Biochemist: The target is a bacterial polymerase nucleotidyl transferase domain-containing protein: MDATQTTDDLVRQIVQLAHPVKVFLFGSAVRGAMTADSDIDLLVVMPDGTHRRHTAQRLYCEISNIKTAFDLVVATPSDLERHGADSSLIYQTVLKEGKLLYAV

The starting nanobody, numbered sequentially along its chain, is: QVQLQESGGGLVQPGGSLRLSCAASGFTDDPLFQSWVRQAPGEGREWVSYILGRTGTKYYARSVKGRFTIARDNVKNTLYLLMDSLKSDDTAVYYCARFGYDDDTDELVLHWGQGTQVTVSS

Computed backbone of the complex, before any changes:
Amino acid sequence: MDATQTTDDLVRQIVQLAHPVKVFLFGSAVRGAMTADSDIDLLVVMPDGTHRRHTAQRLYCEISNIKTAFDLVVATPSDLERHGADSSLIYQTVLKEGKLLYAV
Amino acid sequence: QVQLQESGGGLVQPGGSLRLSCAASGFTDDPLFQSWVRQAPGEGREWVSYILGRTGTKYYARSVKGRFTIARDNVKNTLYLLMDSLKSDDTAVYYCARFGYDDDTDELVLHWGQGTQVTVSS
């Protein structure tokens, strides 16, 4: 199973389980290439009002059949407004260089 | 009470090495990520390196890639920055930062340490 198929499967599960507003890929996208052994790092943007930690915990518990290690950062649009201009935070990197994989 | 405390800074000659440490205390959850950020005199803060909380994926600024290594010891709750081949341009105050969900409010919170001075003399 190649890295693109694994990432697509992961995003499909996130969408079905959580119904996010957007999902961004970063890490490997910043460096340009994905391989089957690459970690998958996603920013999952949920509607304002979402309990971020509970959503992440549920996703980690319920996502299945993904052999590649992955990290999820769950945030809201208000989080991105508050933190998106701060160059010391990874959000600025994701917003400038990350790959949008899903949007409603 | 949460606290981040940096140590290991100092004066070093070009080409030298240093290891910075950041001891974390009072945190009840794993961070989303931890990072090193530096600020040279008269300049804004510049990110140096990140490490993600779950996978340990590491990111480096282009200016330090290949020379610096971020590492963590989850048993000691300590973040490290191993700096090799230091240059005068690396002179700055180095801060560690820890980003995560607040246990009580679910807010995203960024905590900073006090900073440690690194000086690379010519």
């Amino acid at each position: 199973m190649d890295a693109t198929q694994t990432t697509d499967d992961l995003v499909r599960q996130i969408v079905q389980l959580a119904h996010p507003v957007k999902v961004f890929l970063f890490g490997s996208a910043v460096r340009g290439a994905m391989t089957a052994d690459s970690d998958i790092d996603l920013l999952v943007v949920m509607p304002d009002g979402t309990h971020r930690r509970h959503t992440a915990q549920r996703l980690y518990c319920e996502i299945s059949n993904i052999k590649t290690a992955f990290d999820l950062v769950v945030a809201t649009p208000s989080d991105l407004e508050r933190h998106g201009a701060d160059s010391s935070l990874i959000y600025q990197t994701v917003l400038k260089e990350g790959k949008l994989l899903y949007a409603v | 009470q949460v606290q981040l405390q940096e140590s290991g800074g100092g004066l070093v000659q070009p080409g030298g090495s240093l290891r910075l440490s950041c001891a974390a205390s009072g945190f009840t959850d794993d961070p989303l990520f931890q990072s090193w950020v530096r600020q040279a005199p008269g300049e804004g803060r510049e990110w140096v390196s990140y490490i993600l909380g779950r996978t340990g994926t590491k990111y480096y600024a282009r200016s330090v890639k290949g020379r610096f290594t971020i590492a963590r010891d989850n048993v000691k709750n300590t973040l490290y920055l191993l700096m090799d081949s230091l240059k005068s341009d690396d002179t700055a105050v180095y801060y560690c930062a820890r980003f995560g969900y607040d246990d009580d409010t679910d807010e995203l919170v960024l905590h900073w340490g006090q900073g440690t001075q690194v000086t690379v003399s010519s």

Structural biologist: All the structures and outcomes here come from computation rather than from measurement.

Biochemist: What does D to T at position 106, in the binder's CDR3, do?

Structural biologist: It is predicted to weaken binding. The aspartate rests against the target's H51 and R52, forms a salt bridge with R52 and hydrogen-bonds to the backbone of R52 and R53. The mutant has no reliable modelled pose, but neutral threonine probably suits this basic patch less well.

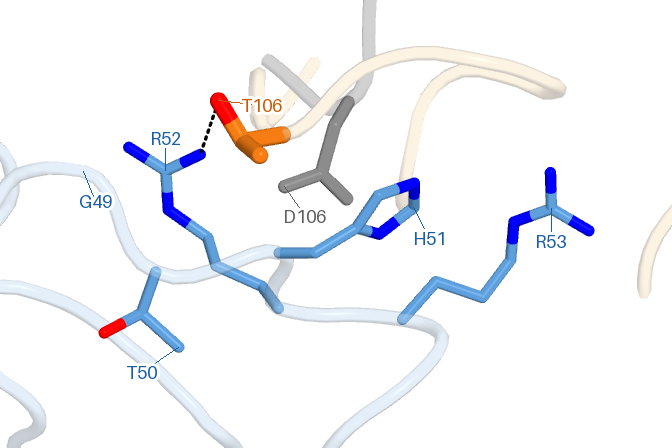
D to T at position 106 near the target's H51, R52 and R53, with the old side chain gray, the new one orange and target residues blue. These views use one predicted model apiece and draw its polar contacts as dashes; some don't hold up in repeat predictions, and the text doesn't count them.

Biochemist: And L to Y at position 108, in the same loop?

Structural biologist: That is computed to be unfavorable, so the start remains the running best. Leucine nestles against the target's R52, D79 and Y91. Tyrosine may be too bulky there, though this mutant's placement is too uncertain to tell.

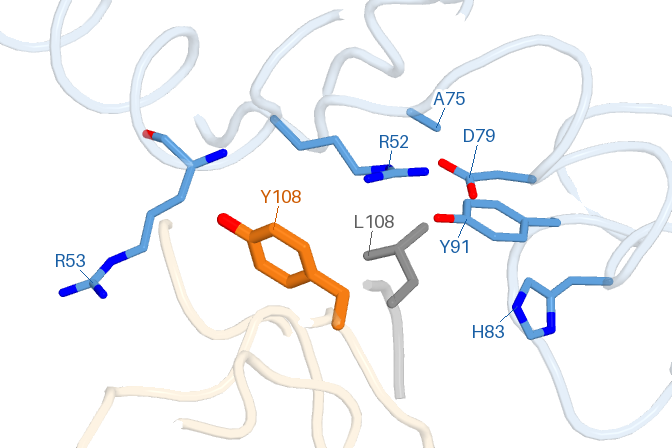
L to Y at position 108, overlaid on the earlier pose beside the target's R52, D79 and Y91.

Biochemist: What about F to I at position 33, in CDR1?

Structural biologist: It is predicted to strengthen binding and becomes the running best. Phenylalanine touches the target's L89 and I90, while isoleucine keeps only I90. The backbone of the binder's Y101 also gains a hydrogen bond to the target's R53, so a smaller hydrophobic residue may let CDR3 settle more closely.

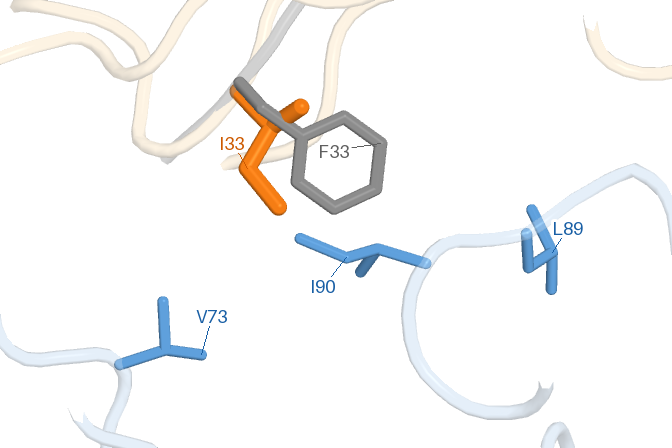
F to I at position 33, with the target's V73, L89 and I90.

Biochemist: With I33 carried forward, how does L to D at position 108 fare?

Structural biologist: This edit is expected to reduce affinity. Aspartate makes salt bridges with the target's R52 and R82 and a hydrogen bond to H83. However, it gives up leucine's packing against D79 and Y91 and brings a negative charge close to D79. Those costs apparently outweigh the new polar contacts.

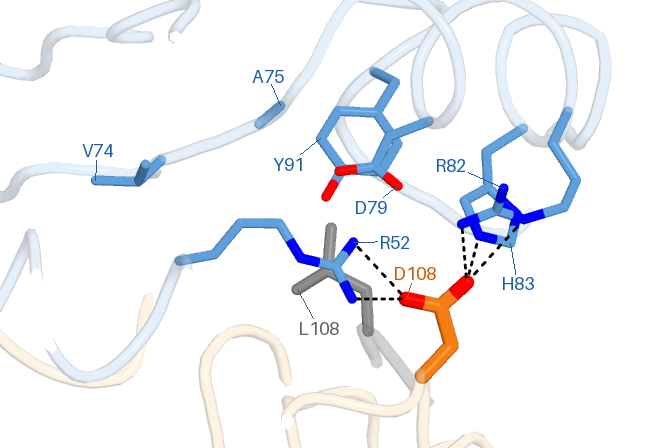
L to D at position 108, among the target's R52, D79, R82, H83 and Y91.

Biochemist: What happens with L to K at position 52, in CDR2?

Structural biologist: It is predicted to be tolerated, with no clear gain, so leucine stays. Leucine lies against the target's F26, D41 and D71. Lysine forms salt bridges with those aspartates but leaves F26, and the binder's R54 and T55 lose their backbone hydrogen bonds to the target's D71. The gains and losses seem to cancel.

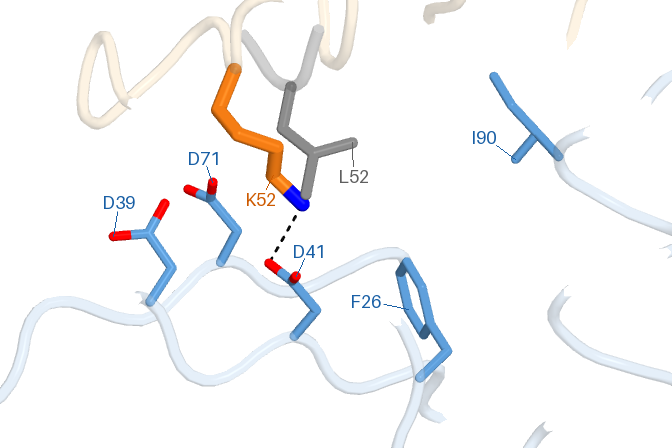
L to K at position 52, facing the target's F26, D41 and D71.

Biochemist: And Y to Q at position 101, in CDR3?

Structural biologist: That is predicted to be damaging. Tyrosine lies along the target's R52 and R53 and hydrogen-bonds to the backbone of V74. The mutant cannot be placed with confidence. Glutamine can form hydrogen bonds too, but presumably lacks the ring's reach and flat packing surface.

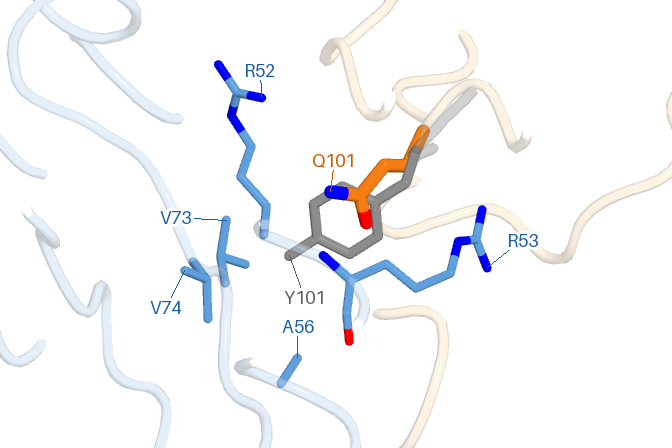
Y to Q at position 101, near the target's R52, R53 and V74.

Biochemist: How about T to N at position 55, in CDR2?

Structural biologist: It is predicted to diminish binding. Threonine fits against the target's A69, F70 and D71. Asparagine preserves the hydrogen bonding to D71 and adds a bond to D41, but trades A69 and F70 for D39. This suggests that threonine's compact, branched shape matters more than extra hydrogen bonding.

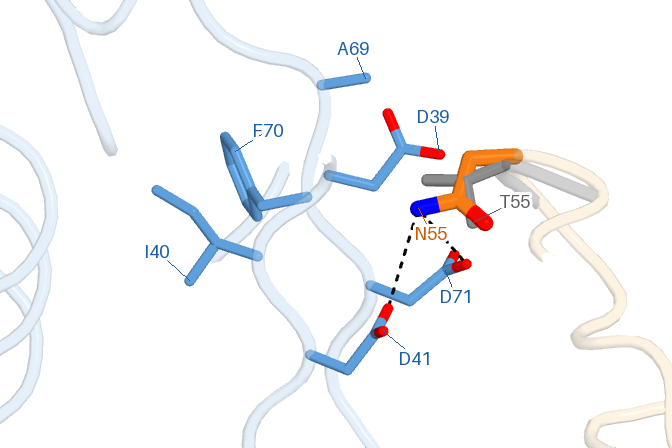
T to N at position 55, with the target's D39, D41, A69, F70 and D71.

Biochemist: Back at the CDR3 tyrosine, what does Y to R at position 101 do?

Structural biologist: It is computed to be strongly unfavorable. No dependable pose emerges, so the explanation is an inference. Like glutamine, arginine removes the ring that lies along the target's R52 and R53, and it would also bring a positive charge next to theirs.

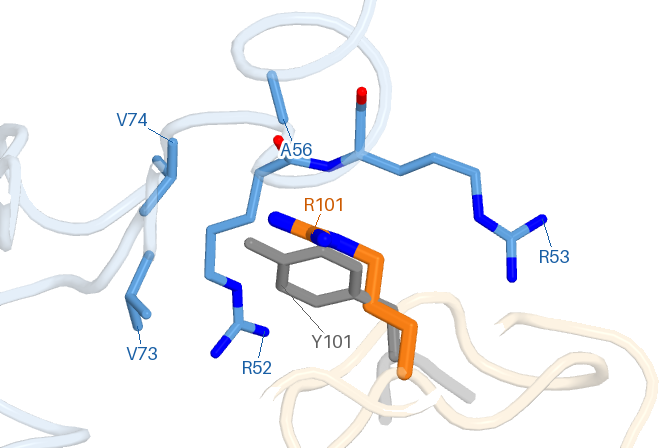
Y to R at position 101, beside the target's R52, R53 and V74.

Biochemist: What about F to L at position 99, also in CDR3?

Structural biologist: This edit is expected to enhance affinity and joins the running best. Phenylalanine contacts the target's L89 and Y91, and leucine retains only Y91. Elsewhere, the binder's Y50 now meets the target's F26, and the backbone of the binder's L108 hydrogen-bonds to the target's H83. Less bulk may allow a better overall fit.

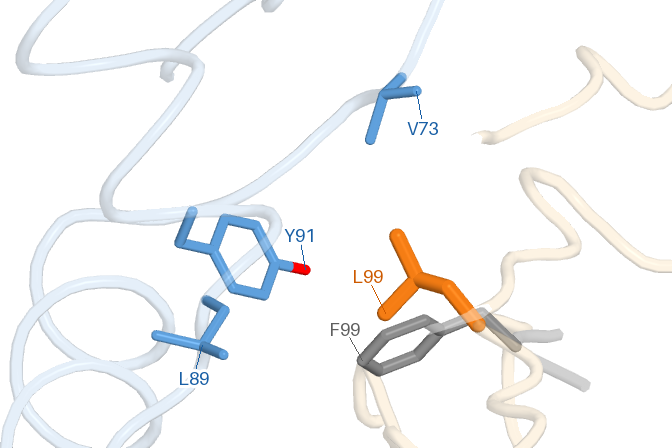
F to L at position 99, with the target's V73, L89 and Y91.

Biochemist: On the design with I33 and L99, how does E to P at position 107 do?

Structural biologist: It is predicted to weaken binding. This CDR3 glutamate only grazes the target's R52 and R82, and proline just brushes R52. But the binder's neighboring D106 loses its salt bridge to the target's R52, perhaps because proline constrains the loop's backbone.

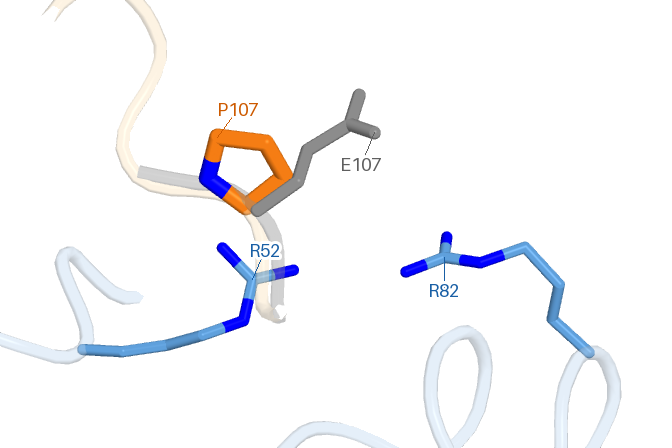
E to P at position 107, near the target's R52 and R82.

Biochemist: And R to K at position 54, in CDR2?

Structural biologist: That is computed to be unfavorable. Lysine keeps the contact with the target's Y60 and the backbone hydrogen bond to D71, but loses arginine's bond to the backbone of F70. The binder's Y59 also stops packing against the target's D41. Positive charge alone seems insufficient without arginine's reach and hydrogen-bonding geometry.

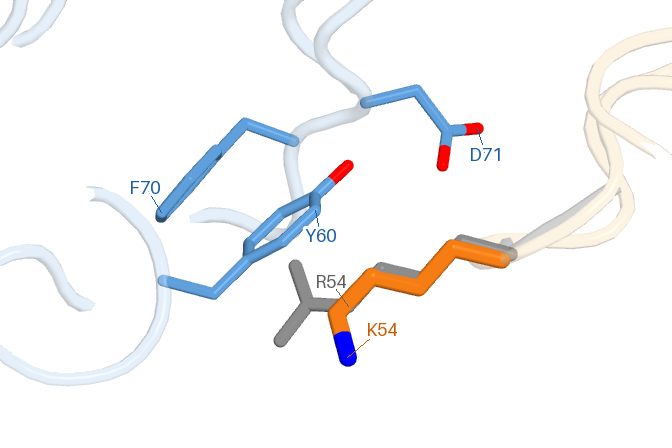
R to K at position 54, with the target's Y60, F70 and D71.

Biochemist: What follows from D to A at position 106?

Structural biologist: It is expected to reduce affinity sharply. Alanine still touches the target's H51, but the salt bridge to R52 and the hydrogen bonds to R52 and R53 disappear. Together with the threonine mutant, this points to the carboxylate as an anchor for CDR3.

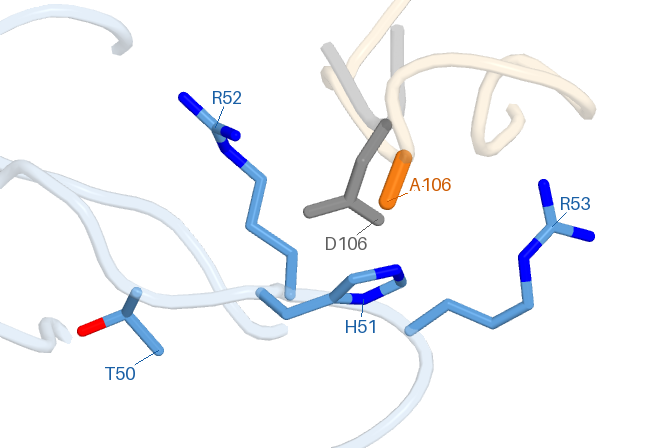
D to A at position 106, beside the target's H51, R52 and R53.

Biochemist: How does Y to V at position 59, in CDR2, compare?

Structural biologist: It is predicted to be roughly neutral, and the running best keeps tyrosine. The ring covers the target's G27, S28 and D41, with a hydrogen bond to D41, whereas valine reaches only G27. The binder's R54 gains packing against the target's D71, which may compensate.

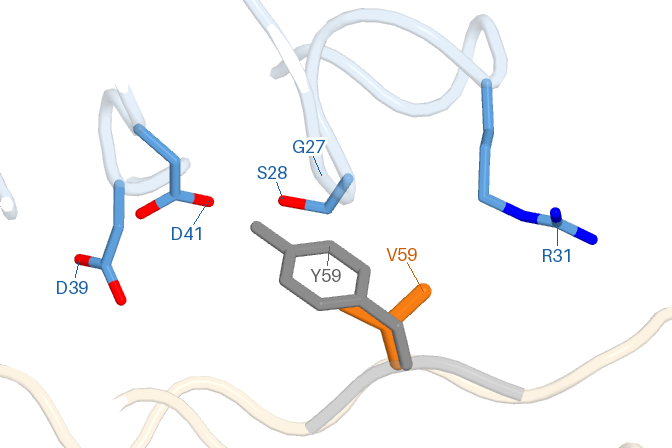
Y to V at position 59, near the target's G27, S28 and D41.

Biochemist: And Y to D at position 59?

Structural biologist: That is predicted to diminish binding. Aspartate exchanges all of tyrosine's contacts for a salt bridge with the target's R31. New contacts from the binder's I33 and D102 to the target's V73 and R53, respectively, do not make up the difference. Since valine is tolerated, the trouble may be losing the target's G27 or adding charge near its D39 and D41.

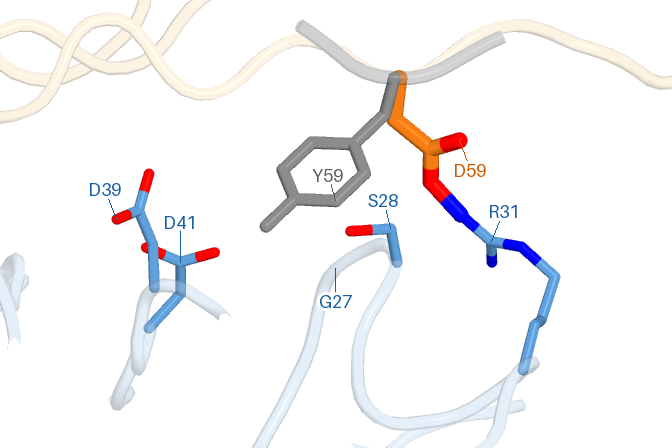
Y to D at position 59, with the target's G27, R31, D39 and D41.

Biochemist: What does R to M at position 54 do?

Structural biologist: It is predicted to be severely damaging. Methionine rests on the target's D71 and keeps the backbone hydrogen bond there, but loses Y60 and F70. The binder's Y50 and Y59 also lose packing against the target's F26 and D41, respectively. Arginine seems to help seat the whole of CDR2.

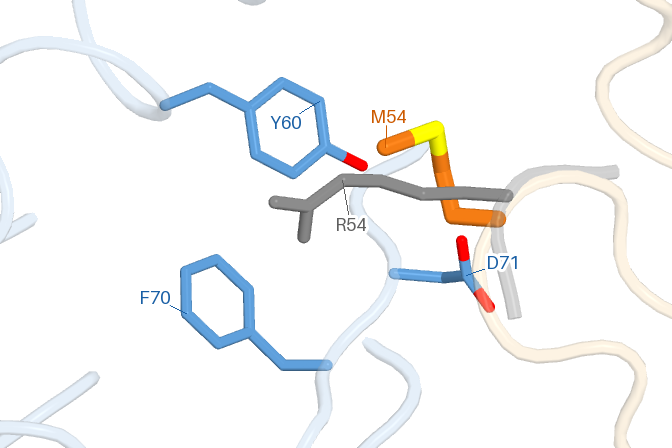
R to M at position 54, beside the target's Y60, F70 and D71.

Biochemist: What about Y to A at position 50, in the same loop?

Structural biologist: The edit is computed to be unfavorable. Tyrosine leans on the target's F26, while alanine scarcely reaches I90. The binder's T55 and T57 gain hydrogen bonds to the target's D41, but these apparently cannot replace the aromatic packing.

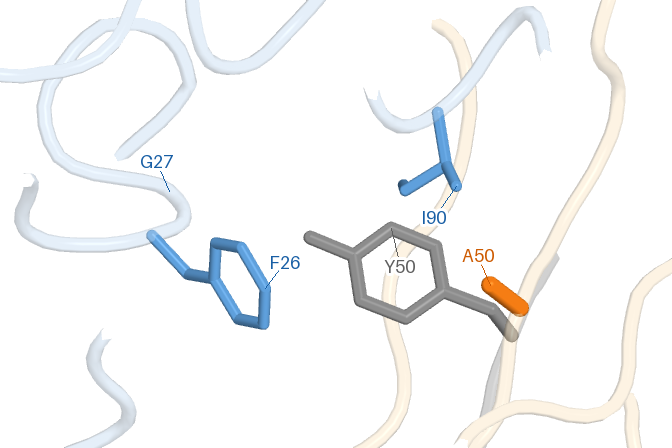
Y to A at position 50, with the target's F26, G27 and I90.

Biochemist: How does L to D at position 110, in CDR3, fare?

Structural biologist: It is predicted to boost binding greatly and becomes the running best. Leucine touches the target's S88, whereas aspartate sits against L89 and hydrogen-bonds to its backbone. The binder's I33 now reaches that leucine too, and its framework W47 meets the target's Q92 and hydrogen-bonds to E97. The carboxylate may hold the target's backbone in a way that broadens the interface.

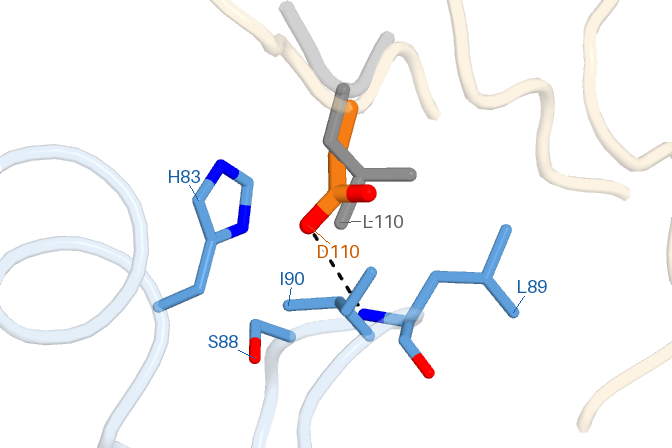
L to D at position 110, near the target's S88, L89 and I90.

Biochemist: With I33, L99 and D110 in place, what does D to H at position 110 do?

Structural biologist: It is expected to reduce affinity substantially. Histidine still touches the target's L89 but lacks the bond to its backbone. The binder's I33 shifts from the target's F26 and L89 to I90, and the binder's L32 leaves the target's V73. As with leucine here, packing alone seems a poor substitute for that hydrogen bond.

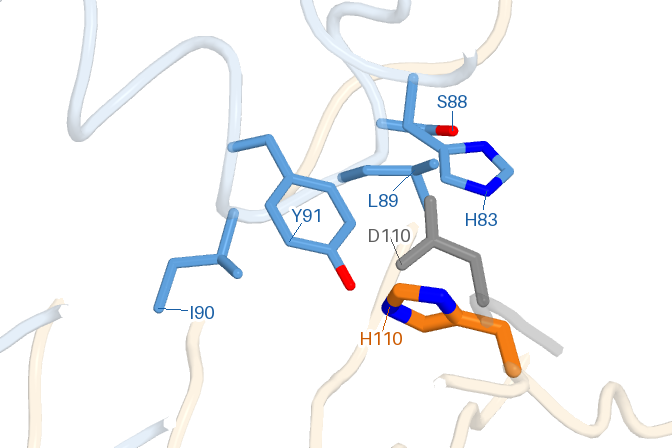
D to H at position 110, with the target's S88, L89 and I90.

Biochemist: And R to M at position 54, now alongside D110?

Structural biologist: It is predicted to weaken binding, though less drastically than before. Methionine makes only glancing contact with the target's D71, losing arginine's packing against Y60 and its hydrogen bonds to F70 and D71. The binder's I33 also parts from the target's F26. Arginine appears to matter in either setting.

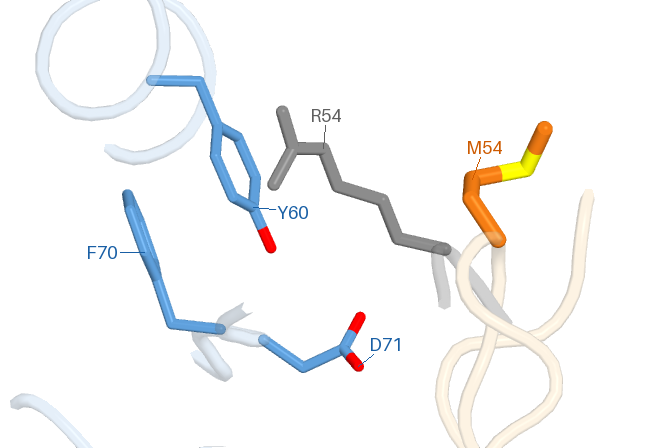
R to M at position 54 in the D110 design, near the target's Y60, F70 and D71.

Biochemist: Which design ranks best overall?

Structural biologist: The one combining F to I at position 33, F to L at position 99 and L to D at position 110. It is predicted to bind far better than the start, and its interface is modelled with confidence: QVQLQESGGGLVQPGGSLRLSCAASGFTDDPLIQSWVRQAPGEGREWVSYILGRTGTKYYARSVKGRFTIARDNVKNTLYLLMDSLKSDDTAVYYCARLGYDDDTDELVDHWGQGTQVTVSS

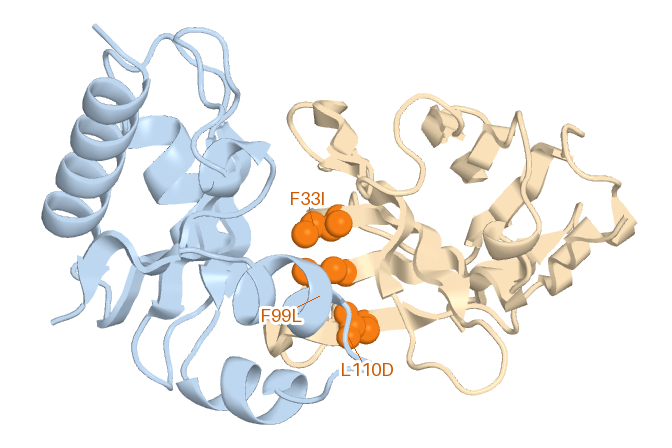
The final complex, with the target pale blue, the binder pale orange and the side chains that differ from the start as orange spheres.

Biochemist: So what does this target want from a binder?

Structural biologist: In CDR3, the predictions favor aspartate at 106 for the target's R52 and R53, tyrosine at 101 to lie along those arginines, and aspartate at 110 for the backbone of the target's L89. Leucine suits position 108. In CDR2, they favor arginine at 54 and threonine at 55 against the target's F70 and D71, with tyrosine at 50 against its F26. At binder positions 33 and 99, smaller aliphatic side chains are preferred to phenylalanine, while 52 accepts lysine and 59 accepts valine.

They disfavor positive charge at 101, aspartate at 59 or 108, tyrosine at 108, proline at 107, and replacing the side chains that hydrogen-bond to the target's backbone at 54, 101, 106 and 110. A new salt bridge bought at the cost of existing packing brings no predicted gain in these mutants.